The target, UPF0342 protein GX693_02970 from Bacillota, poses a problem of mixed chemistry. Its largely helical surface sets methionines and leucines among glutamines and charged side chains, with a short loop alongside. A binder has to cover the greasy parts without burying polar groups that then lack a partner. The binder here is a nanobody, numbered sequentially along its chain.

Target sequence: MNPYDLAHQLSKALQSSSQFVSFKQAQDKIKSDPSAQEMLVDFRRQQLQLQRQMMAGLEVAPEQEEKLEKLHSIINMNAYIKEFMEAEYRLAVLMRDIEKIIADSLVGLVDPKLFSASLEDLMGEAEEEEEEEK

Starting nanobody: QVQLQESGGGLVQPGGSLRLSCAASGSLFRNSLMGWYRQTPGNQRELVATISNRGVTNYADSLKGRFTISRENAENTVYLQMNSLKPEDTAIYYCKYSYLPYGSGITKYWGQGTQVTVSS

Modelled complex:
């Protein structure tokens, strides 16, 4: 059984999954509604700002958190945005679960007497892409 | 659901050292921030140090040089090395895990705390 062949089969299964299909459909609906698109983009800008702050090791102040939560509540009154956020979450959970399955297959492989934290190197932690979002 | 288990607290003499550990388990995401906070009776929790999933650290100004935060991602464990301990460092030390999940606001989890007592 070839891991590369199975990885390609997994890729195809992901594309046909309900999580992938629902995300694509929800995204298309938002693209068709300029008002919904504008609201989601505004929320994402504030969300990304806080994500960058956290990636820089800085805690999120309670006032910043409260502002984001209020905006989230307001934009979720839009049915397209609500559908999209639900689809986004389900897809994220699917991807996390797949990552865990693969990571669990490596448990016990690396002898801790011979290696330190190199298991993360095997999982590709050192090959993270830079992401630029506007 | 994220669970945090602190350990390593205890009684130590002034000038001594302790190393706190916080093991995280459960539904973890990569874009997360972990940190240590401390609290004395009658006061709010105060920041000690934070570390991002990529190892970027920040410290409370008064604690720079004495405390070091580090992260072992393979075991999802964060450490706080505390050196040159003083009586004023006596507090309950709490581990915090936070992330900004897709489609929702920030999510935070706290440990139960571990007591550090610096006394002669």
């Amino acid at each position: 059984m070839n891991p590369y062949d199975l990885a390609h089969q997994l890729s195809k299964a992901l594309q046909s999954s309900s999580q992938f299909v629902s995300f694509k459909q929800a995204q298309d609906k938002i693209k068709s509604d300029p008002s919904a698109q504008e609201m989601l983009v505004d929320f994402r800008r504030q969300q990304l700002q806080l994500q960058r702050q956290m990636m820089a090791g800085l805690e999120v102040a309670p006032e910043q958190e409260e502002k984001l939560e209020k905006l989230h509540s307001i934009i979720n009154m839009n049915a397209y945005i609500k559908e999209f956020m639900e689809a986004e979450y389900r897809l994220a959970v699917l991807m996390r679960d797949i990552e865990k399955i693969i990571a669990d297959s490596l448990v016990g492989l690396v002898d801790p007497k011979l290696f330190s934290a190199s298991l993360e190197d095997l999982m590709g932690e050192a090959e993270e892409e830079e992401e630029e979002e506007k | 659901q994220v669970q945090l288990q602190e350990s390593g607290g205890g009684l130590v003499q002034p000038g001594g050292s302790l190393r706190l550990s916080c093991a995280a388990s459960g539904s973890l995401f990569r874009n997360s921030l972990m940190g240590w906070y401390r609290q004395t009776p009658g006061n709010q929790r105060e920041l000690v140090a934070t570390i991002s999933n990529r190892g970027v650290t920040n410290y409370a100004d008064s604690l720079k040089g004495r405390f070091t935060i580090s992260r072992e991602n393979a075991e999802n464990t964060v450490y706080l090395q505390m050196n040159s301990l003083k009586p004023e460092d006596t507090a309950i030390y709490y581990c915090k895990y936070s992330y900004l999940p897709y489609g929702s606001g920030i999510t935070k989890y706290w440990g139960q705390g571990t007591q550090v007592t610096v006394s002669s």

All structures and binding effects described here are computed, and none is measured. Each mutant is built on the incumbent, the best design so far, and compared with it.

## Mutant 1: S27->Q/L100->Y

Binder S27, in CDR1, hydrogen-bonds to target R96, and L100, in CDR3, rests against target Q47, L50, Q51 and L68. The predicted outcome of S27->Q/L100->Y for target engagement is a loss. The mutant cannot be placed reliably, so its contacts are unknown. Tyrosine may be too bulky for the leucine site, though the longer side chain at 27 could also be responsible.

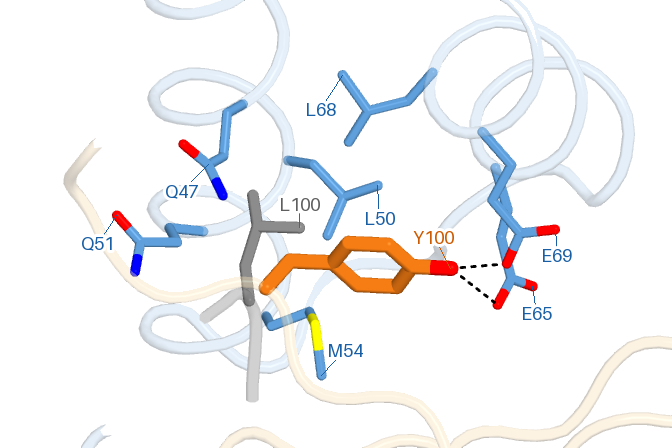
L100->Y beside target Q47, L50, Q51, M54 and L68, with the old side chain in gray, the new one in orange and the target in blue. Dashes in these pictures mark polar contacts in a single prediction; only those that persist from model to model count as bonds in the text.

## Mutant 2: N58->D/L100->F

Binder N58, in CDR2, lies against target L58, and L100 is again the second site. The N58->D/L100->F change is predicted to hurt binding. No trustworthy pose emerges. Phenylalanine keeps position 100 hydrophobic, so shape may be the trouble, or else the new aspartate is unwelcome near an acidic target surface.

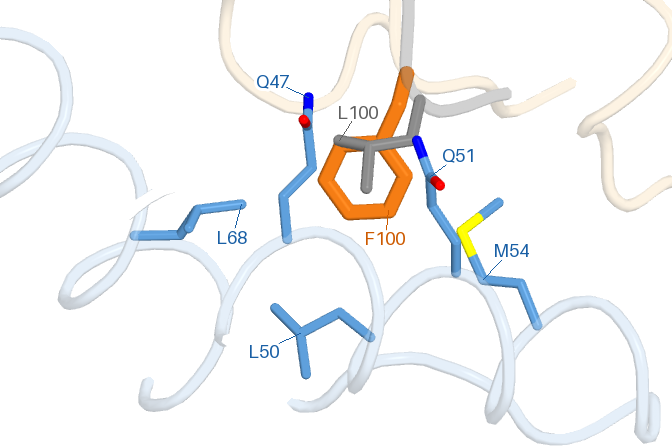
L100->F among target Q47, L50, Q51, M54 and L68.

## Mutant 3: T50->D/L100->D

Binder T50, in CDR2, hydrogen-bonds to the backbone of target G57, while L100 covers its partly hydrophobic patch. T50->D/L100->D is expected to weaken binding greatly. The pose is again uncertain. Burying a carboxylate against leucines costs hydration, and an ionized aspartate cannot donate a hydrogen bond as threonine can. Either could contribute, and the starting design remains the incumbent.

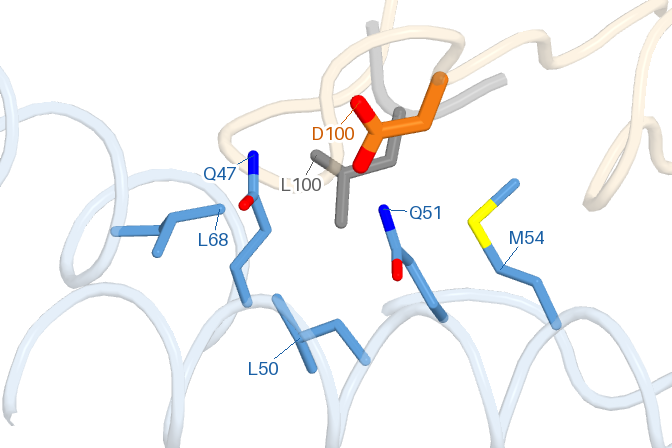
L100->D laid onto the earlier design's pose, with target Q47, L50, Q51, M54 and L68.

## Mutant 4: Y102->P/S104->G

In CDR3, Y102 leans on target E88 and A92, and S104 only grazes target Q47 and H72. Against the incumbent, the Y102->P/S104->G variant is predicted to bind better. P102 keeps both contacts, and the G104 backbone hydrogen-bonds to Q47. Binder S27 gains a bond to target D97, while binder L33 and N58 leave target M54 and L58. The pair may settle the loop into a better-fitting turn, and both mutations carry forward.

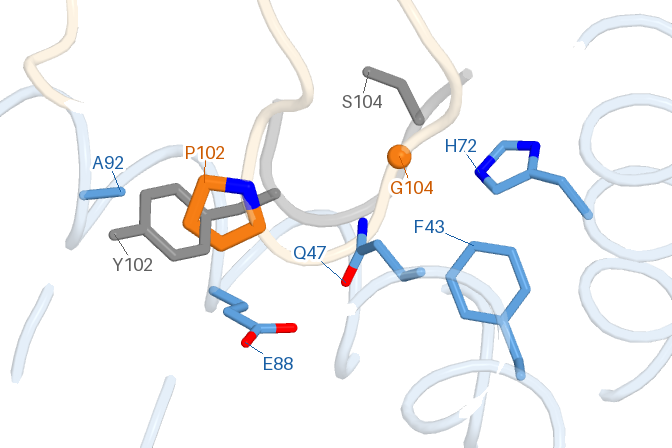
Y102->P/S104->G with target F43, Q47, H72, E88 and A92.

## Mutant 5: F29->D/G104->E

Binder F29, in CDR1, lies across target Y89, A92 and R96, and G104 bonds to Q47 through its backbone. Per the model, F29->D/G104->E probably leaves recognition about as it is. D29 finds no stable partner, and binder S27 loses contacts with R96 and D97. However, E104 keeps the backbone bond and adds a bond to target H72, and binder L33 regains M54. Gains and losses may cancel. The incumbent stays.

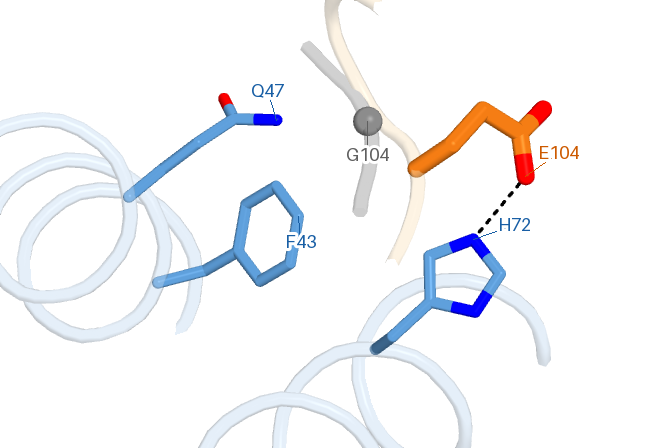
G104->E beside target F43, Q47 and H72.

## Mutant 6: V56->N

Binder V56, in CDR2, touches target A56. The computed outcome of V56->N is improved engagement. N56 keeps that contact and hydrogen-bonds to the backbone of target M55, which valine's side chain cannot do. Binder N31, L33 and N58 pick up target M55, M54 and L58 respectively, although S27 gives up its packing against R96 and its bond to D97. The amide probably helps seat the binder at this helix end. N56 joins the incumbent.

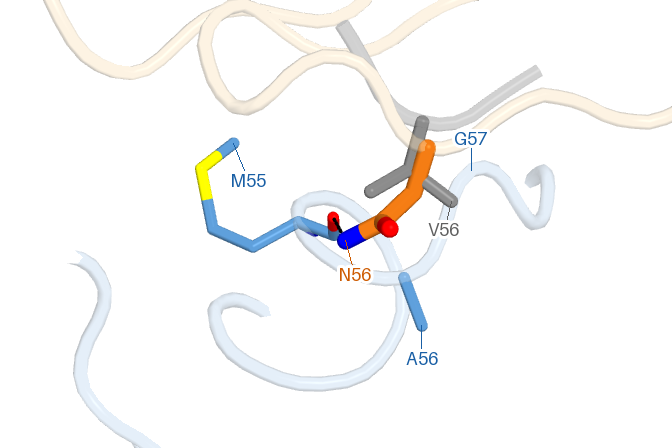
V56->N with target M55, A56 and G57.

## Mutant 7: L28->W/S52->M

The backbone of binder L28, in CDR1, bonds to target R96. S52, in CDR2, touches target M55 and hydrogen-bonds to its backbone. The L28->W/S52->M change hurts predicted binding badly. W28 scarcely reaches R96, and M52 touches M55 without the bond. Binder N31 and N58 also lose their contacts. Added bulk apparently fails to replace well-placed hydrogen bonds, though the two effects cannot be separated.

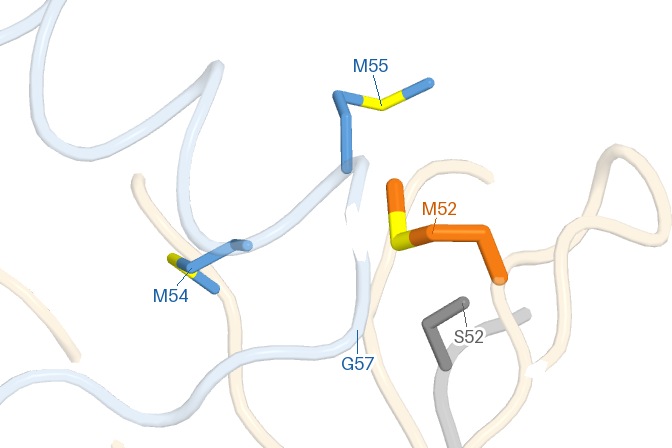
S52->M next to target M54, M55 and G57.

## Mutant 8: G103->I

Binder G103, in CDR3, makes a backbone hydrogen bond to target H72. G103->I is expected to weaken binding. Isoleucine reaches target M85 and Y89, and binder S27 and P102 gain contacts, but the H72 bond disappears. A branched side chain probably shifts a turn that suits glycine, at a cost the extra contacts do not repay.

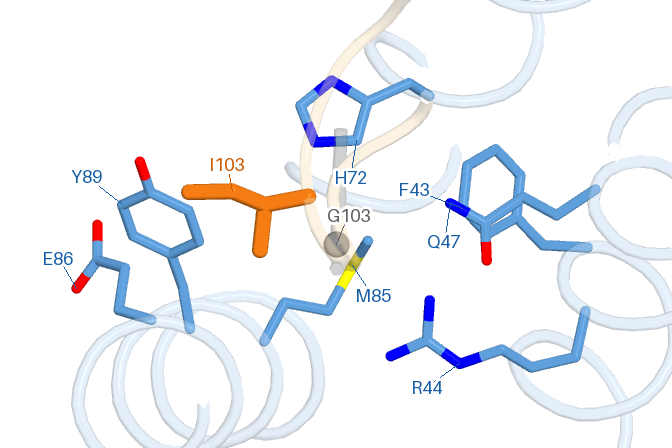
G103->I amid target Q47, H72, M85 and Y89.

## Mutant 9: S32->N/I106->L

Binder S32, in CDR1, brushes target M55, and I106, in CDR3, sits against target M54, V60 and E65. Compared with the incumbent, the S32->N/I106->L variant is judged better in modelled binding. N32 stays marginal and L106 keeps the same partners, while binder L100 now reaches M54. Leucine's different branching may let the hydrophobic cluster close more snugly, but a role for N32 is not excluded. Both are kept.

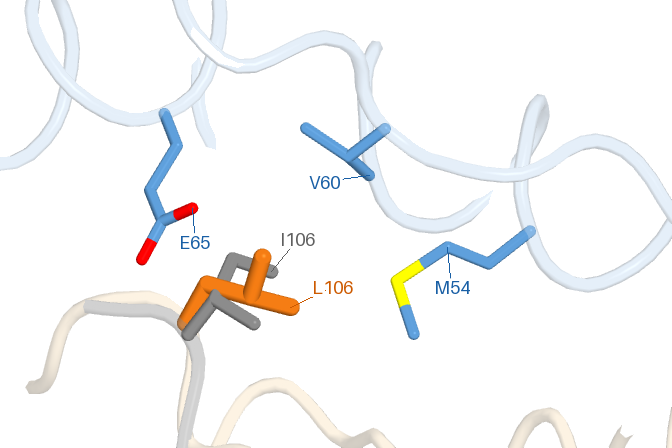
I106->L against target M54, V60 and E65.

## Mutant 10: P101->R

Binder P101, in CDR3, touches target Y89 and bonds to target Q47 through its backbone. Per the model, P101->R probably enhances recognition. R101 keeps both interactions, and neighboring P102 loses target E88, so the contacts do not explain the gain. A positive charge may suit this acidic target, although no new salt bridge appears. This mutant becomes the incumbent.

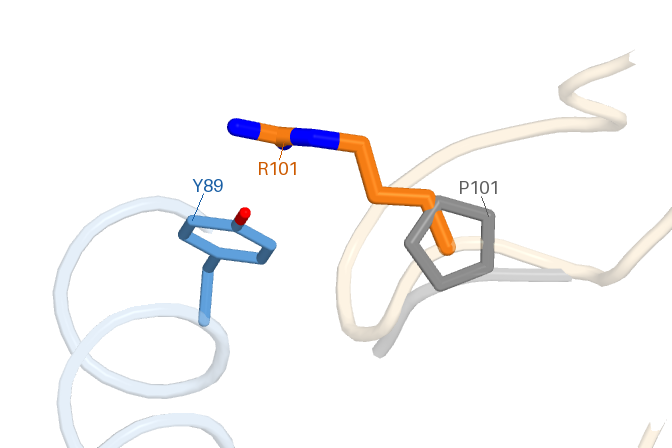
P101->R beside target Y89.

## Mutant 11: R30->N/L106->G

Binder R30, in CDR1, has only glancing contact with target E127 and E130, whereas L106 nestles against M54, V60 and E65. For R30->N/L106->G, the predicted outcome is a loss of engagement. N30 merely skims target E99, and G106 skims target L68 and E69. Stripping the side chain from 106 likely leaves a hydrophobic patch uncovered, and losing the arginine's charge may add to the cost.

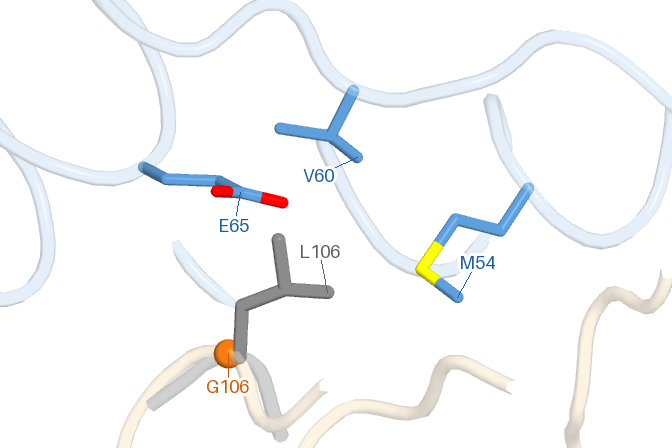
L106->G with target M54, V60 and E65.

## Mutant 12: R54->G

Binder R54, in CDR2, lies against target M55. The R54->G change is roughly neutral for predicted binding. Glycine makes no lasting contact, which suggests that the arginine contributes little, perhaps because binder N31, S52 and N56 already engage M55. The incumbent keeps R54.

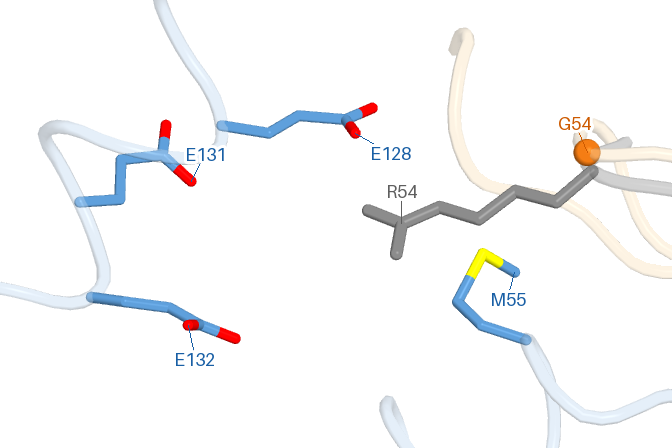
R54->G near target M55, E128, E131 and E132.

## Mutant 13: S27->I/S52->D

Binder S27 hydrogen-bonds to target R96, and S52 to the backbone of target M55. S27->I/S52->D is expected to weaken binding sharply. I27 is left at the fringe of Y89 and R96, and D52 touches M55 without bonding. Binder L33 loses target E59, and R54 loses M55. Both replacements of S52 forfeit its bond, consistent with a need for a small donor, but each comes with a second mutation.

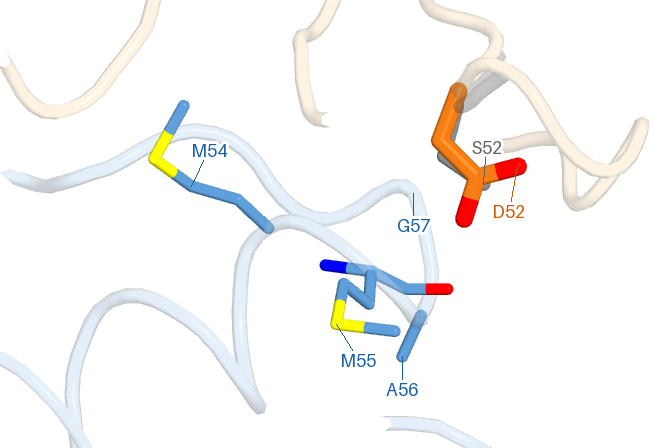
S52->D beside target M54, M55, A56 and G57.

## Mutant 14: F29->L/G103->E

Binder F29 covers target Y89, A92 and R96, and the G103 backbone bonds to target H72. Set against the incumbent, the F29->L/G103->E variant is far worse in computed binding. L29 has no persistent contact, and the binder's S27, L33 and L100 lose target R96, M54 and Q47 respectively. E103 retains the H72 bond. Since losing F29 is tolerated in mutant 5, suspicion falls on a side chain at 103 crowding the turn or putting charge near target E88, though this is not isolated.

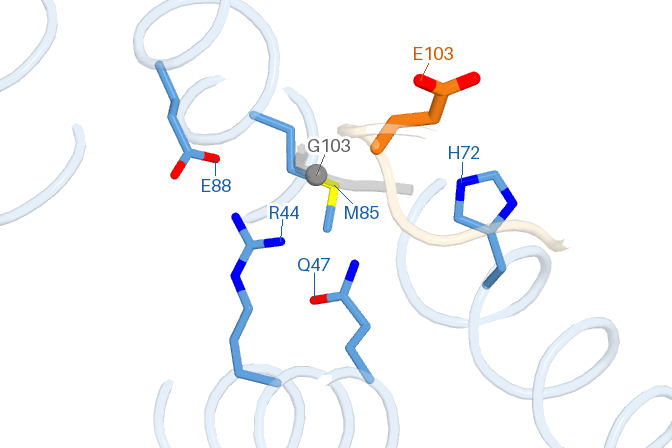
G103->E among target R44, Q47, H72, M85 and E88.

## Mutant 15: N31->V/L33->V

In CDR1, N31 touches target M55, and L33 spans target M54, G57 and E59. Per the model, N31->V/L33->V probably impairs recognition severely. V31 contacts Q51 and M55, but V33 keeps only M54. Binder Y37 loses its packing against E59, T50 its bond to G57, and N58 its contact with L58. Valine at 33 may be too short to hold the target loop, although V31 could share the blame.

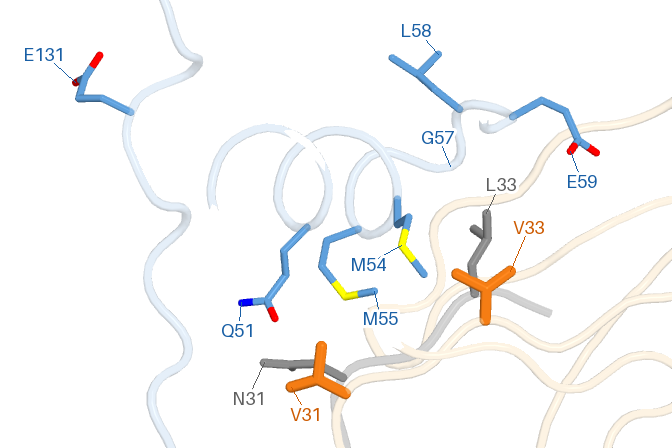
N31->V/L33->V with target Q51, M54, M55, G57, L58 and E59.

## Mutant 16: N53->R/L100->W

Binder N53, in CDR2, hardly meets target M55, while L100 fits against Q47, L50, Q51 and M54. The modelled outcome of N53->R/L100->W is poorer engagement. W100 adds target L68, and salt bridges form from binder R53 to target E120 and from binder K96 to target E59. Yet binder R101 loses its Q47 bond, and N31 and R54 leave M55. The large ring may push its neighbors out of place, though R53 could also shift the fit.

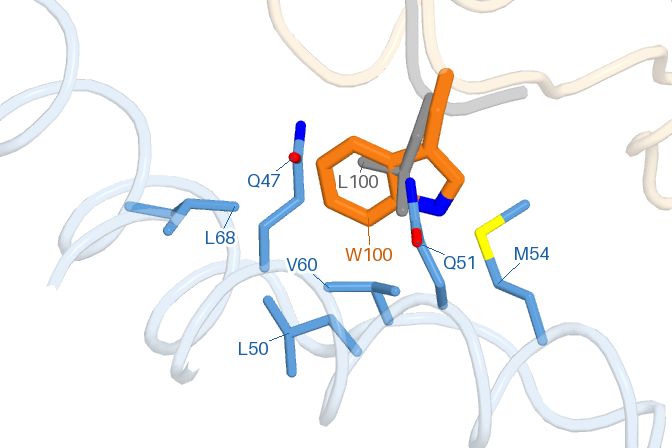
L100->W among target Q47, L50, Q51, M54, V60 and L68.

## Mutant 17: P102->R

Binder P102 sits against target Y89 and A92. The P102->R change is predicted to hurt binding greatly. The R102 backbone bonds to target R44 and Q47, but its positive charge lands near target R96. Binder S27 loses its R96 bond, and F29 loses Y89 and A92. Charge repulsion and the loss of proline's rigidity are plausible causes.

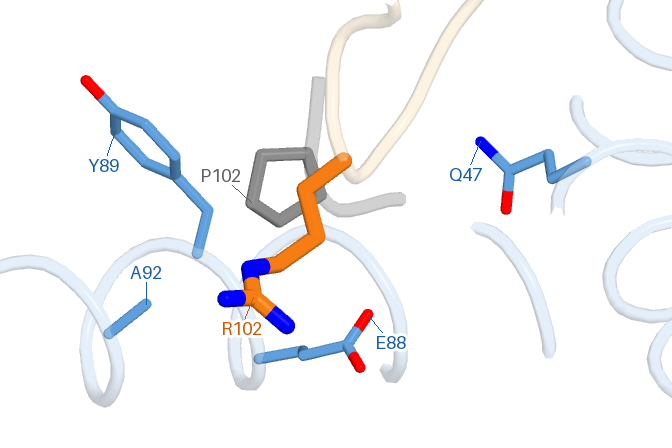
P102->R with target Q47, E88, Y89 and A92.

## The overall best

Mutant 10 is the best design, with a confidently modelled interface and predicted binding far better than the start's. It carries S32->N/V56->N/P101->R/Y102->P/S104->G/I106->L.

Final nanobody: QVQLQESGGGLVQPGGSLRLSCAASGSLFRNNLMGWYRQTPGNQRELVATISNRGNTNYADSLKGRFTISRENAENTVYLQMNSLKPEDTAIYYCKYSYLRPGGGLTKYWGQGTQVTVSS

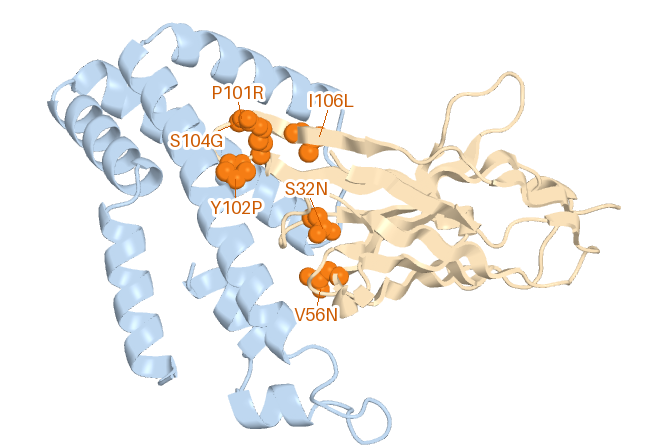
The final complex, with the target in pale blue, the binder in pale orange and the side chains that differ from the start as orange spheres.

## What the target wants

The predictions favor medium-sized aliphatic side chains around target M54, with leucines at binder positions 33, 100 and 106. Every mutant that shrinks one of these, or makes 100 aromatic or acidic, fares worse, though always alongside another mutation.

Along the target backbone at M55 and G57, they favor small hydrogen-bonding side chains: binder T50, S52 and N56, with N56 the one tested alone. At the edges, binder S27 bonds to target R96, Y37 to E59, and K108 pairs with E65. F29 covers Y89, A92 and R96 without proving indispensable, and R54 appears expendable.

In CDR3, the predictions favor R101, P102, G103 and G104, a turn whose backbone bonds to target Q47 and H72, although 104 may also accept glutamate. They argue against bulk at 103, against trading backbone hydrogen bonds for extra packing, and against placing charge without regard to its neighbors: arginine is predicted to help at 101 and to hurt badly at 102, close to target R96.